The target is a DUF5626 domain-containing protein from Levilactobacillus brevis: MWHKFIKATLCLVGMVTIGSITPTAQASKVVTSMPTVLRGTWHFNMDNENKNTYSFNKHSVKEVTKNGGYTDTTKSKLVKKLGNNEMKDIVVEKQHNGWYGMMWSGTDGILVIKPGNYKLHGKKYHVLYMRDLGWGGRMDKKITTYVAFTHNFSGVHTKSVSTKGMLK

The starting design is a 77-residue minibinder: MVRRPLNYEELLKRLEEMKAESPPEVAEAVQILIEVFKTRVANGESEGEAIESVLLAAYLIRLSDPEDIDEILEDVL

Predicted complex (target, then binder):
């Protein structure tokens, strides 16, 4: 039983105590600067009243959300490890199959991003497929993403994208 | 976008909720993750790093078939 093996490993503590010798490789996926493919200013709408703009810079992220009459702006510095300073820091992780994950300090959400191409009115655009993974629920082998463009198009654009390689 | 504040107590609360909402095989894995999280923090490890690792593992468990969960849990050990 896999659960018994994992509990036995914890109980042996020897691997963890001696195992300062075999760290898990999650930190090796963390980038030190924003991947070039993500850099720029990207726009998508979640509905007629919920408009989002992400500016990905070499060492920072700016997020502007308009929701009805409210505008909320958040700026976060790219770091290698998160602290508890709510929304001040962001860690970006390069994953598999073109996926990236982003985590803000002191929050429970993960933004997942996959660069791609998207046809709109017969033209092909370089886009980011973006989805903020809410806490809870079970996710399928595909997820619905918003399509973010460097141009500020009207309307809501979405794409069902395979989760292969996401968070891995 | 819906991102809620998270600290040690809030992550534990979220993991208990995930456990309660999950099928038995997934719930058992989430219970192991809860025990790992408590142990790492109780041993004085960086809370921020423990939260990051455990949160990522929780999301991976949701995406994965049950037979892949054990590999995910090994990565947080």
């Amino acid at each position: 039983m896999w659960h018994k093996f994992i509990k036995a490993t914890l109980c042996l503590v020897g691997m963890v105590t001696i195992g300062s010798i075999t760290p898990t490789a999650q930190a090796s996926k963390v980038v030190t600067s924003m991947p070039t493919v993500l850099r720029g200013t990207w726009h998508f709408n979640m509905d007629n009243e919920n408009k989002n703009t992400y500016s990905f810079n070499k060492h920072s992220v700016k997020e502007v959300t308009k929701n009805g009459g409210y505008t909320d702006t958040t700026k976060s510095k790219l770091v290698k490890k998160l602290g508890n300073n709510e929304m001040k820091d962001i860690v970006v992780e390069k994953q598999h199959n073109g996926w990236y994950g982003m985590m803000w300090s002191g929050t429970d959400g993960i933004l997942v991003i996959k660069p791609g191409n998207y046809k709109l009115h017969g033209k092909k655009y370089h886009v980011l497929y973006m989805r903020d993974l809410g806490w809870g629920g079970r996710m399928d082998k595909k997820i619905t993403t918003y399509v973010a463009f460097t141009h500020n198009f009207s309307g809501v654009h979405t794409k069902s994208v395979s989760t292969k390689g996401m968070l891995k | 976008m819906v991102r809620r504040p998270l600290n040690y107590e809030e992550l534990l609360k979220r993991l208990e909720e995930m456990k309660a909402e999950s099928p038995p095989e997934v719930a058992e894995a989430v219970q192991i993750l809860i025990e790992v999280f408590k142990t790492r923090v109780a041993n004085g490890e960086s809370e921020g790093e423990a939260i990051e690792s455990v949160l990522l593992a929780a999301y991976l468990i949701r995406l994965s078939d049950p037979e892949d969960i054990d590999e995910i849990l090994e990565d947080v050990l």

The target's site combines hydrophobic strand residues (Val91, Met103, Ile110), acidic side chains (Glu63, Glu93, Asp132) and loops around Leu82, Asp108 and Trp135. All structures and binding changes here are computed, not measured. Each mutant is built on the best design so far, called the parent.

## Mutant 1: Glu52Gln

Glu52 sits in the binder's third helix, with unknown contacts because the starting design has no reliable pose. Taken alone, Glu52Gln is predicted to bind far more tightly, and it becomes the parent.

Gln52 hydrogen-bonds to the backbone of target Lys80 and Leu82 and rests against Leu82 and Val91. A neutral amide can donate hydrogen bonds, and probably tolerates these greasy neighbours better than a carboxylate.

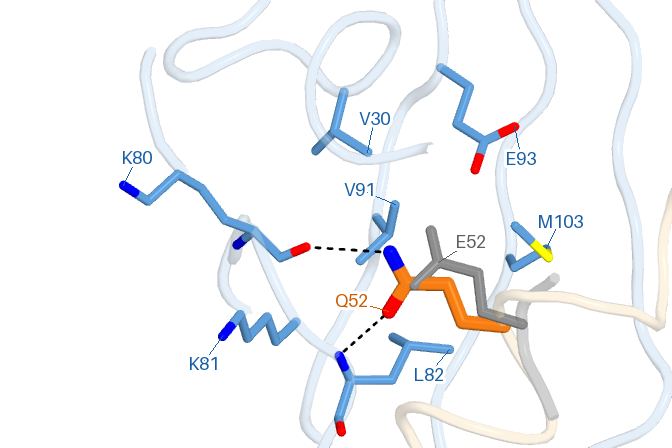
Glu52Gln near target Lys80, Leu82 and Val91, with the old side chain gray, the new one orange and target residues blue. The close-ups each come from a single predicted structure, whose polar contacts are dashed; a bond that most other predictions lack is treated as absent in the text.

## Mutant 2: Leu55Tyr

One turn along, Leu55 lies against target Asp108, Ile110 and Trp135. With Leu55Tyr, predicted binding stays about the same, and the parent stands.

Tyrosine keeps those neighbours and bonds to Asp108's backbone, but binder Tyr59 loses its own bond there. Such trades may cancel out.

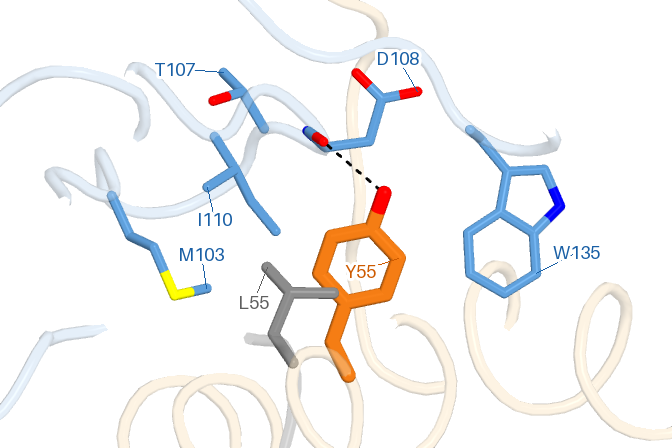
Leu55Tyr beside target Asp108, Ile110 and Trp135.

## Mutant 3: Arg3Glu/Gln52Met/Asp70Arg

Arg3, in the binder's opening loop, forms salt bridges with target Glu63 and Asp132. Gln52 holds the target's Leu82 loop, and Asp70, in helix four, touches target Trp2. Against the parent, these edits sharply lower predicted affinity.

No dependable pose remains. Glu3 would face two acids and Met52 lacks the amide's hydrogen bonds, though neither effect is isolated.

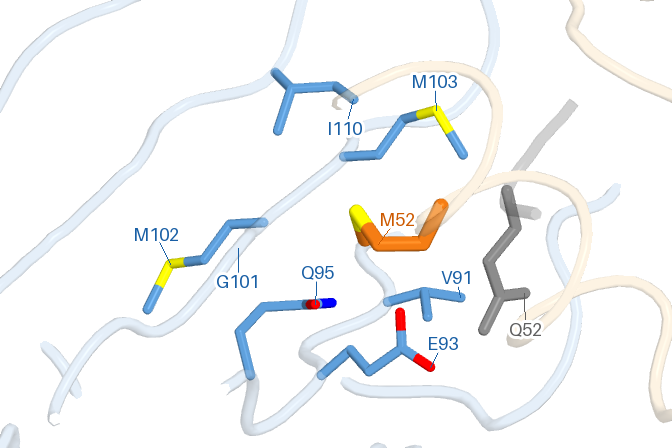
Gln52Met with target Val91, Glu93 and Met103.

## Mutant 4: Arg3Thr/Tyr59Lys/Leu63Val

Besides its salt bridges, Arg3 hydrogen-bonds to target Tyr54. In helix three, Tyr59 meets target Ile110, Leu133 and Trp135, while Leu63 touches target Thr163. The predicted verdict is a large loss.

The binder's placement becomes uncertain. Losing arginine's charge or tyrosine's broad ring could each be responsible.

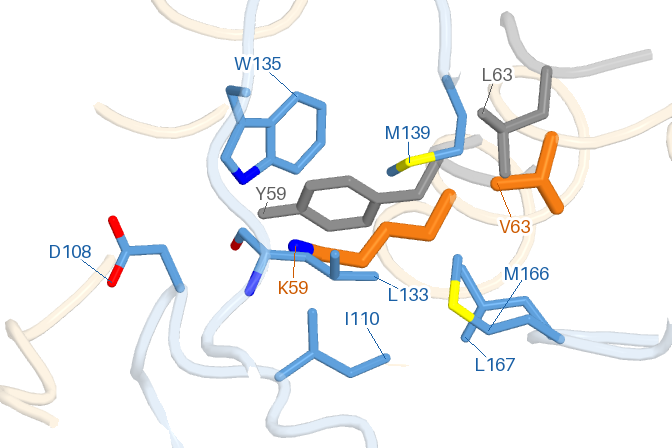
Tyr59Lys/Leu63Val among target Ile110, Leu133, Trp135 and Met139.

## Mutant 5: Pro5Ile/Arg14Pro/Arg62Glu

Loop residue Pro5 grazes target Glu86, Arg14 in helix one pairs with target Asp108, and Arg62 in helix three touches target Gly136. All told, this mutant is expected to bind far more weakly.

It has no settled pose. Proline at 14 removes a salt bridge and may break the helix, making it a plausible but unproven cause.

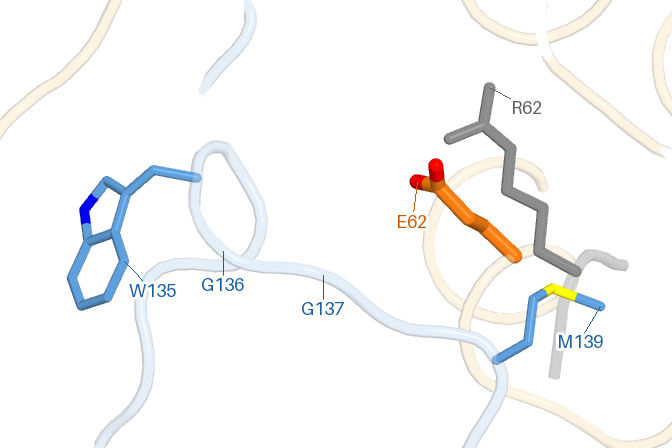
Arg62Glu near target Trp135, Gly136 and Met139.

## Mutant 6: Pro5Leu/Ile32Trp/Thr39Gln

Pro5 lightly brushes target Glu86, Gly106 and Thr107, while Ile32 and Thr39 in helix two make no lasting target contact. This variant is modelled as a much weaker binder than the parent.

It cannot be placed reliably, which the old contacts do not explain. A looser loop or a disturbed fold might.

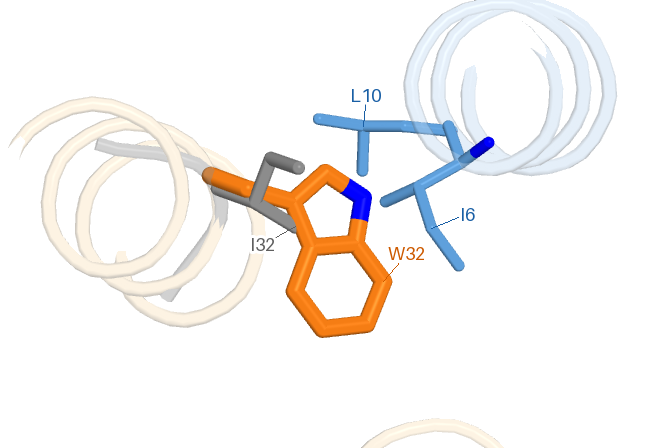
Ile32Trp laid onto the parent's pose, near target Ile6 and Leu10.

## Mutant 7: Pro23Gly/Leu55Tyr/Ala57Lys

Neither Pro23, in a loop, nor Ala57, in helix three, steadily touches the target. Leu55 meets target Asp108, Ile110 and Trp135. Taken together, the edits are predicted to tighten binding, and all three pass into the new parent.

Lys57 forms a salt bridge with target Glu93, while Tyr55 reaches target Met103 and bonds to Asp108's backbone. Binder Met1 gains a bond to target Thr65, and Pro5 settles against target Glu86. Since Leu55Tyr alone is neutral, the gain seems to need another of the edits, plausibly the lysine.

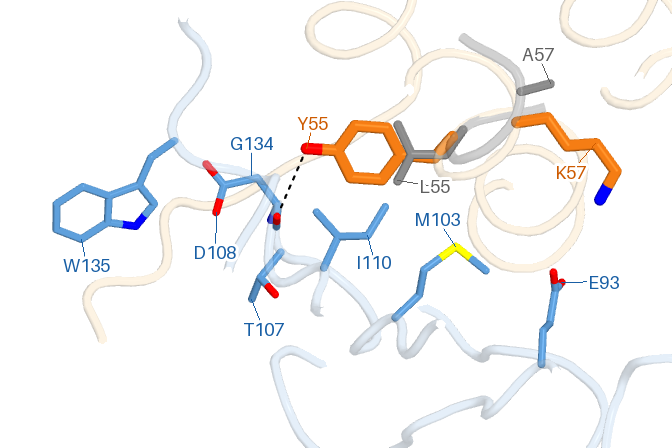
Leu55Tyr/Ala57Lys with target Glu93, Met103, Asp108 and Ile110.

## Mutant 8: Glu28Arg/Leu63Tyr/Glu74Ala

Leu63 now rests on target Met139 and Thr163. Glu28 and Glu74, in helices two and four, have no regular target partners. With these edits, computed binding goes down.

Tyr63 bonds to the backbone of target Met139, but the pose shifts and the recent contacts with target Thr65 and Glu86 disappear. The larger ring may gain its grip at their expense.

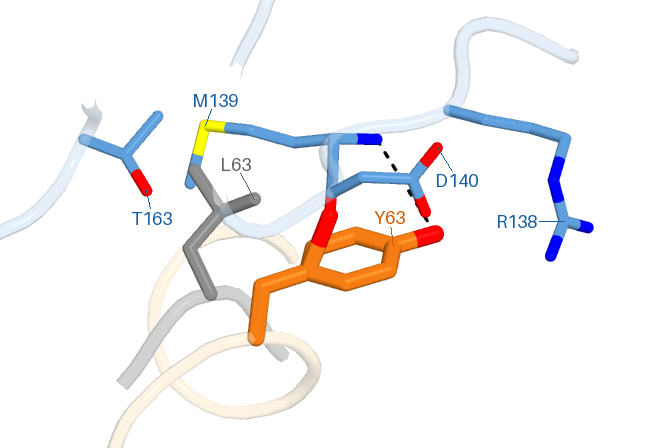
Leu63Tyr beside target Arg138, Met139 and Asp140.

## Mutant 9: Val2His/Glu35Ile/Glu49Leu

Val2, in the opening loop, skims target Trp135, and Glu35 in helix two has no stable target contact. Glu49 in helix three pairs with target Lys81. Relative to the parent, predicted affinity falls steeply.

No clear pose emerges. The missing Lys81 salt bridge may contribute, but the three effects cannot be separated.

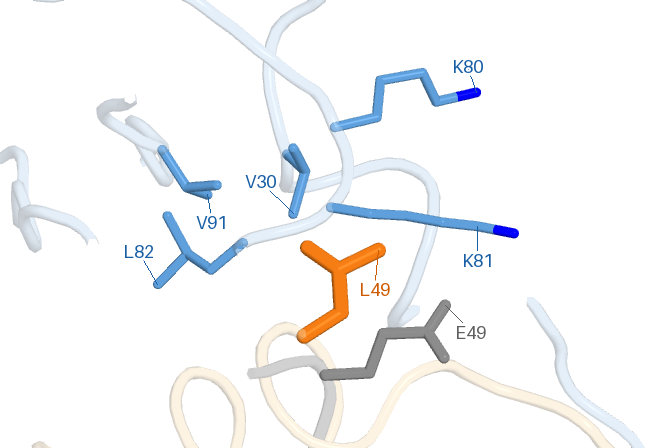
Glu49Leu near target Lys80, Lys81 and Leu82.

## Mutant 10: Leu63Tyr

Here Leu63, the neighbour of target Met139 and Thr163, changes alone. The computed verdict is a loss.

Tyrosine bonds to the backbone of target Gly137 and lies along Arg138 and Met139. The contacts with target Thr65 and Glu86 vanish again, suggesting that accommodating the ring this way costs the binder's opening loop some of its hold.

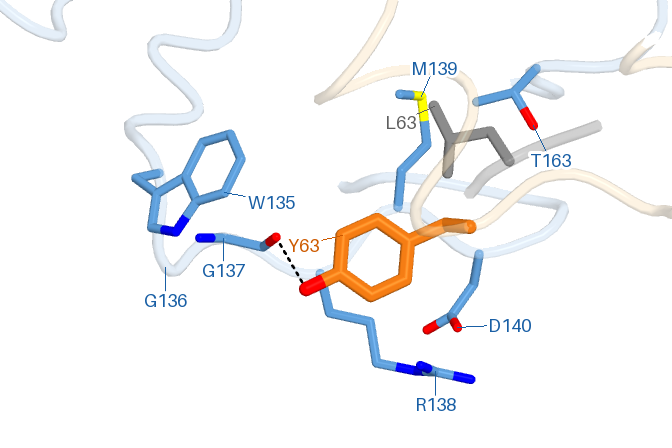
Leu63Tyr with target Gly137, Arg138, Met139 and Thr163.

## Mutant 11: Val2Ile/Arg62Leu/Leu63Tyr

Val2 grazes target Trp135, Arg62 sits near the like charge of target Arg138, and Leu63 meets target Met139 and Thr163. Overall, the mutant is predicted to bind about as well as the parent, which stays.

Ile2 and Leu62 make no steady target contact, and Tyr63 touches only Met139. The Thr65 and Glu86 contacts survive. Removing Arg62 may offset tyrosine's cost by easing repulsion or letting the ring sit differently.

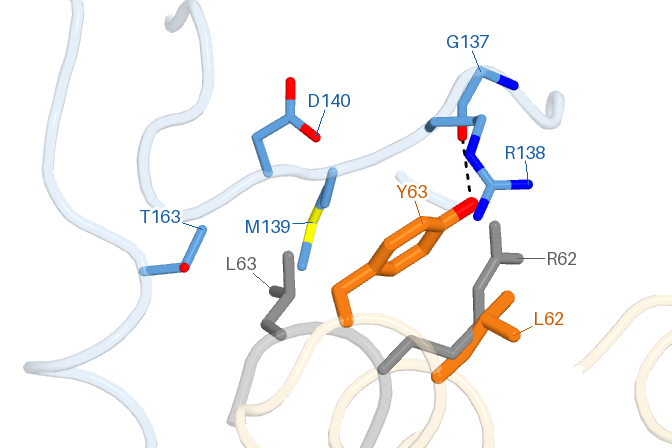
Arg62Leu/Leu63Tyr near target Arg138, Met139 and Thr163.

## Mutant 12: Val2Ile

Val2, with its faint touch on target Trp135, now changes by itself. Val2Ile is modelled as an equally effective binder and is not kept.

Isoleucine finds no lasting partner. That points to Arg62Leu as the likelier compensation in the previous mutant.

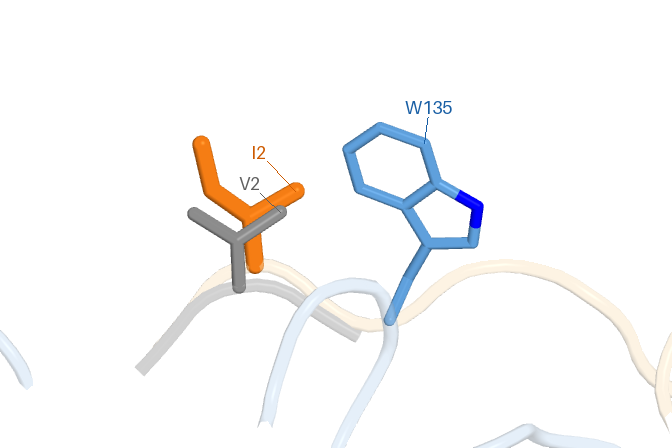
Val2Ile with target Trp135.

## Mutant 13: Leu6Thr

In the opening loop, Leu6 makes a backbone-to-backbone hydrogen bond with target Gly106 and leans on Thr107 and Asp108. On its own, Leu6Thr is expected to bind far less tightly.

The pose is no longer well defined. Threonine is short, polar and branched near the backbone, so it may both pack poorly and distort the loop.

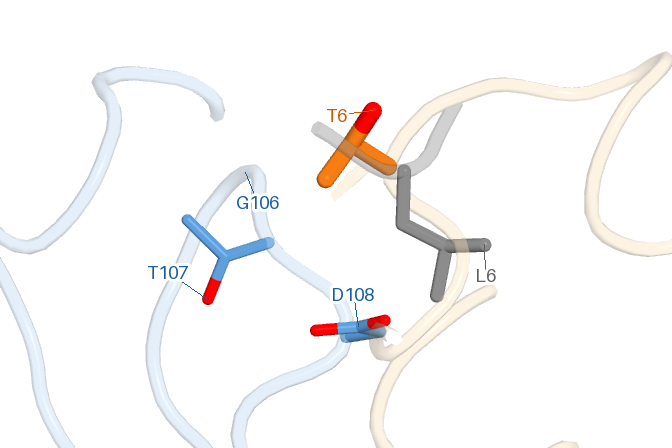
Leu6Thr laid onto the parent's pose, beside target Gly106, Thr107 and Asp108.

## Mutant 14: Gln52Ser

Gln52 bonds to the backbone of target Lys80 and Leu82 and touches Val91. With Gln52Ser, predicted binding drops a long way.

Serine contacts target Leu82 and Met103 but makes neither hydrogen bond. Polarity alone seems insufficient without glutamine's reach.

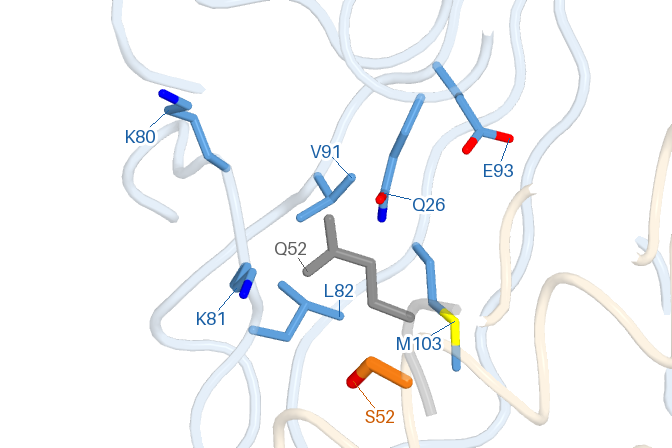
Gln52Ser among target Lys80, Leu82, Val91 and Met103.

## Mutant 15: Leu6Met

Leu6 lies along the target loop from Gly106 to Asp108. Leu6Met leaves predicted affinity near the parent's level and is not carried forward.

Methionine preserves the backbone bond and the packing. Like leucine, it is hydrophobic and unbranched at the beta carbon, which may explain why it fits where threonine does not.

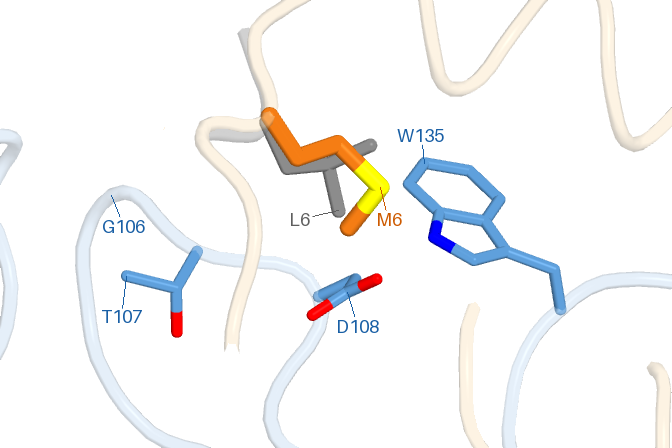
Leu6Met against target Gly106, Thr107 and Asp108.

## Mutant 16: Ser46Asp/Asp70Ser/Asp75Gln

Loop residue Ser46 brushes target Leu82 and Asn84. In helix four, Asp70 touches target His3 and Asp75 pairs with target Lys29. The predicted verdict is neutral, so the parent remains.

Asp46 hydrogen-bonds to Asn84, Ser70 lets go of His3, and Gln75 touches Lys29 without a salt bridge. The bridge from binder Glu49 to target Lys81 also goes. These losses are apparently minor or compensated.

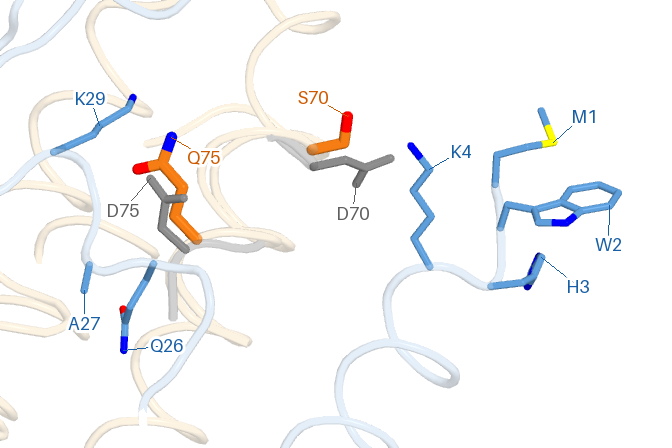
Asp70Ser/Asp75Gln near target His3, Gln26 and Lys29.

## What this target wants

The best design is mutant 7, which carries Pro23Gly/Glu52Gln/Leu55Tyr/Ala57Lys and is predicted to bind far better than the start: MVRRPLNYEELLKRLEEMKAESGPEVAEAVQILIEVFKTRVANGESEGEAIQSVYLKAYLIRLSDPEDIDEILEDVL

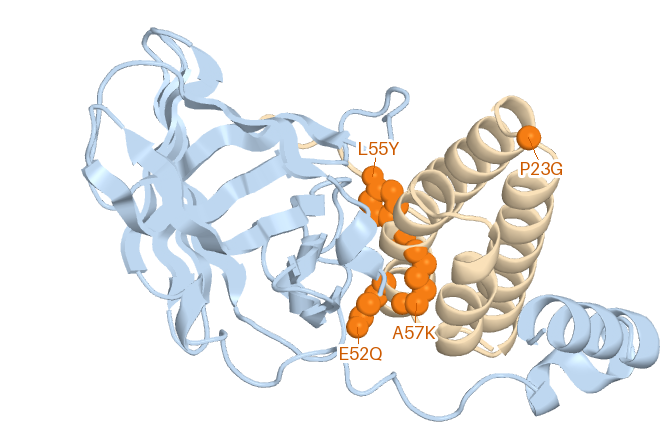
The final complex, with the target pale blue, the binder pale orange and side chains that differ from the start as orange spheres.

The predictions favor a binder that grips with its third helix and opening loop. The clearest preference is glutamine at binder position 52, where a long, neutral amide reaches the backbone of target Lys80 and Leu82. Binder Tyr55, Leu56 and Tyr59 cover the hydrophobic patch around target Met103 and Ile110. Lysine at 57 complements target Glu93, though its benefit is never isolated.

In the binder's loop, the predictions favor leucine or methionine at 6. They also support keeping Arg3 against target Glu63 and Asp132, although that evidence comes from combined edits. Position 2 accepts valine or isoleucine, and the acids at 70 and 75 appear replaceable.

They argue against glutamate or serine at 52, threonine at 6, and tyrosine at 63 while Arg62 remains. An extra hydrogen bond seems to help little when contacts elsewhere are given up to make it.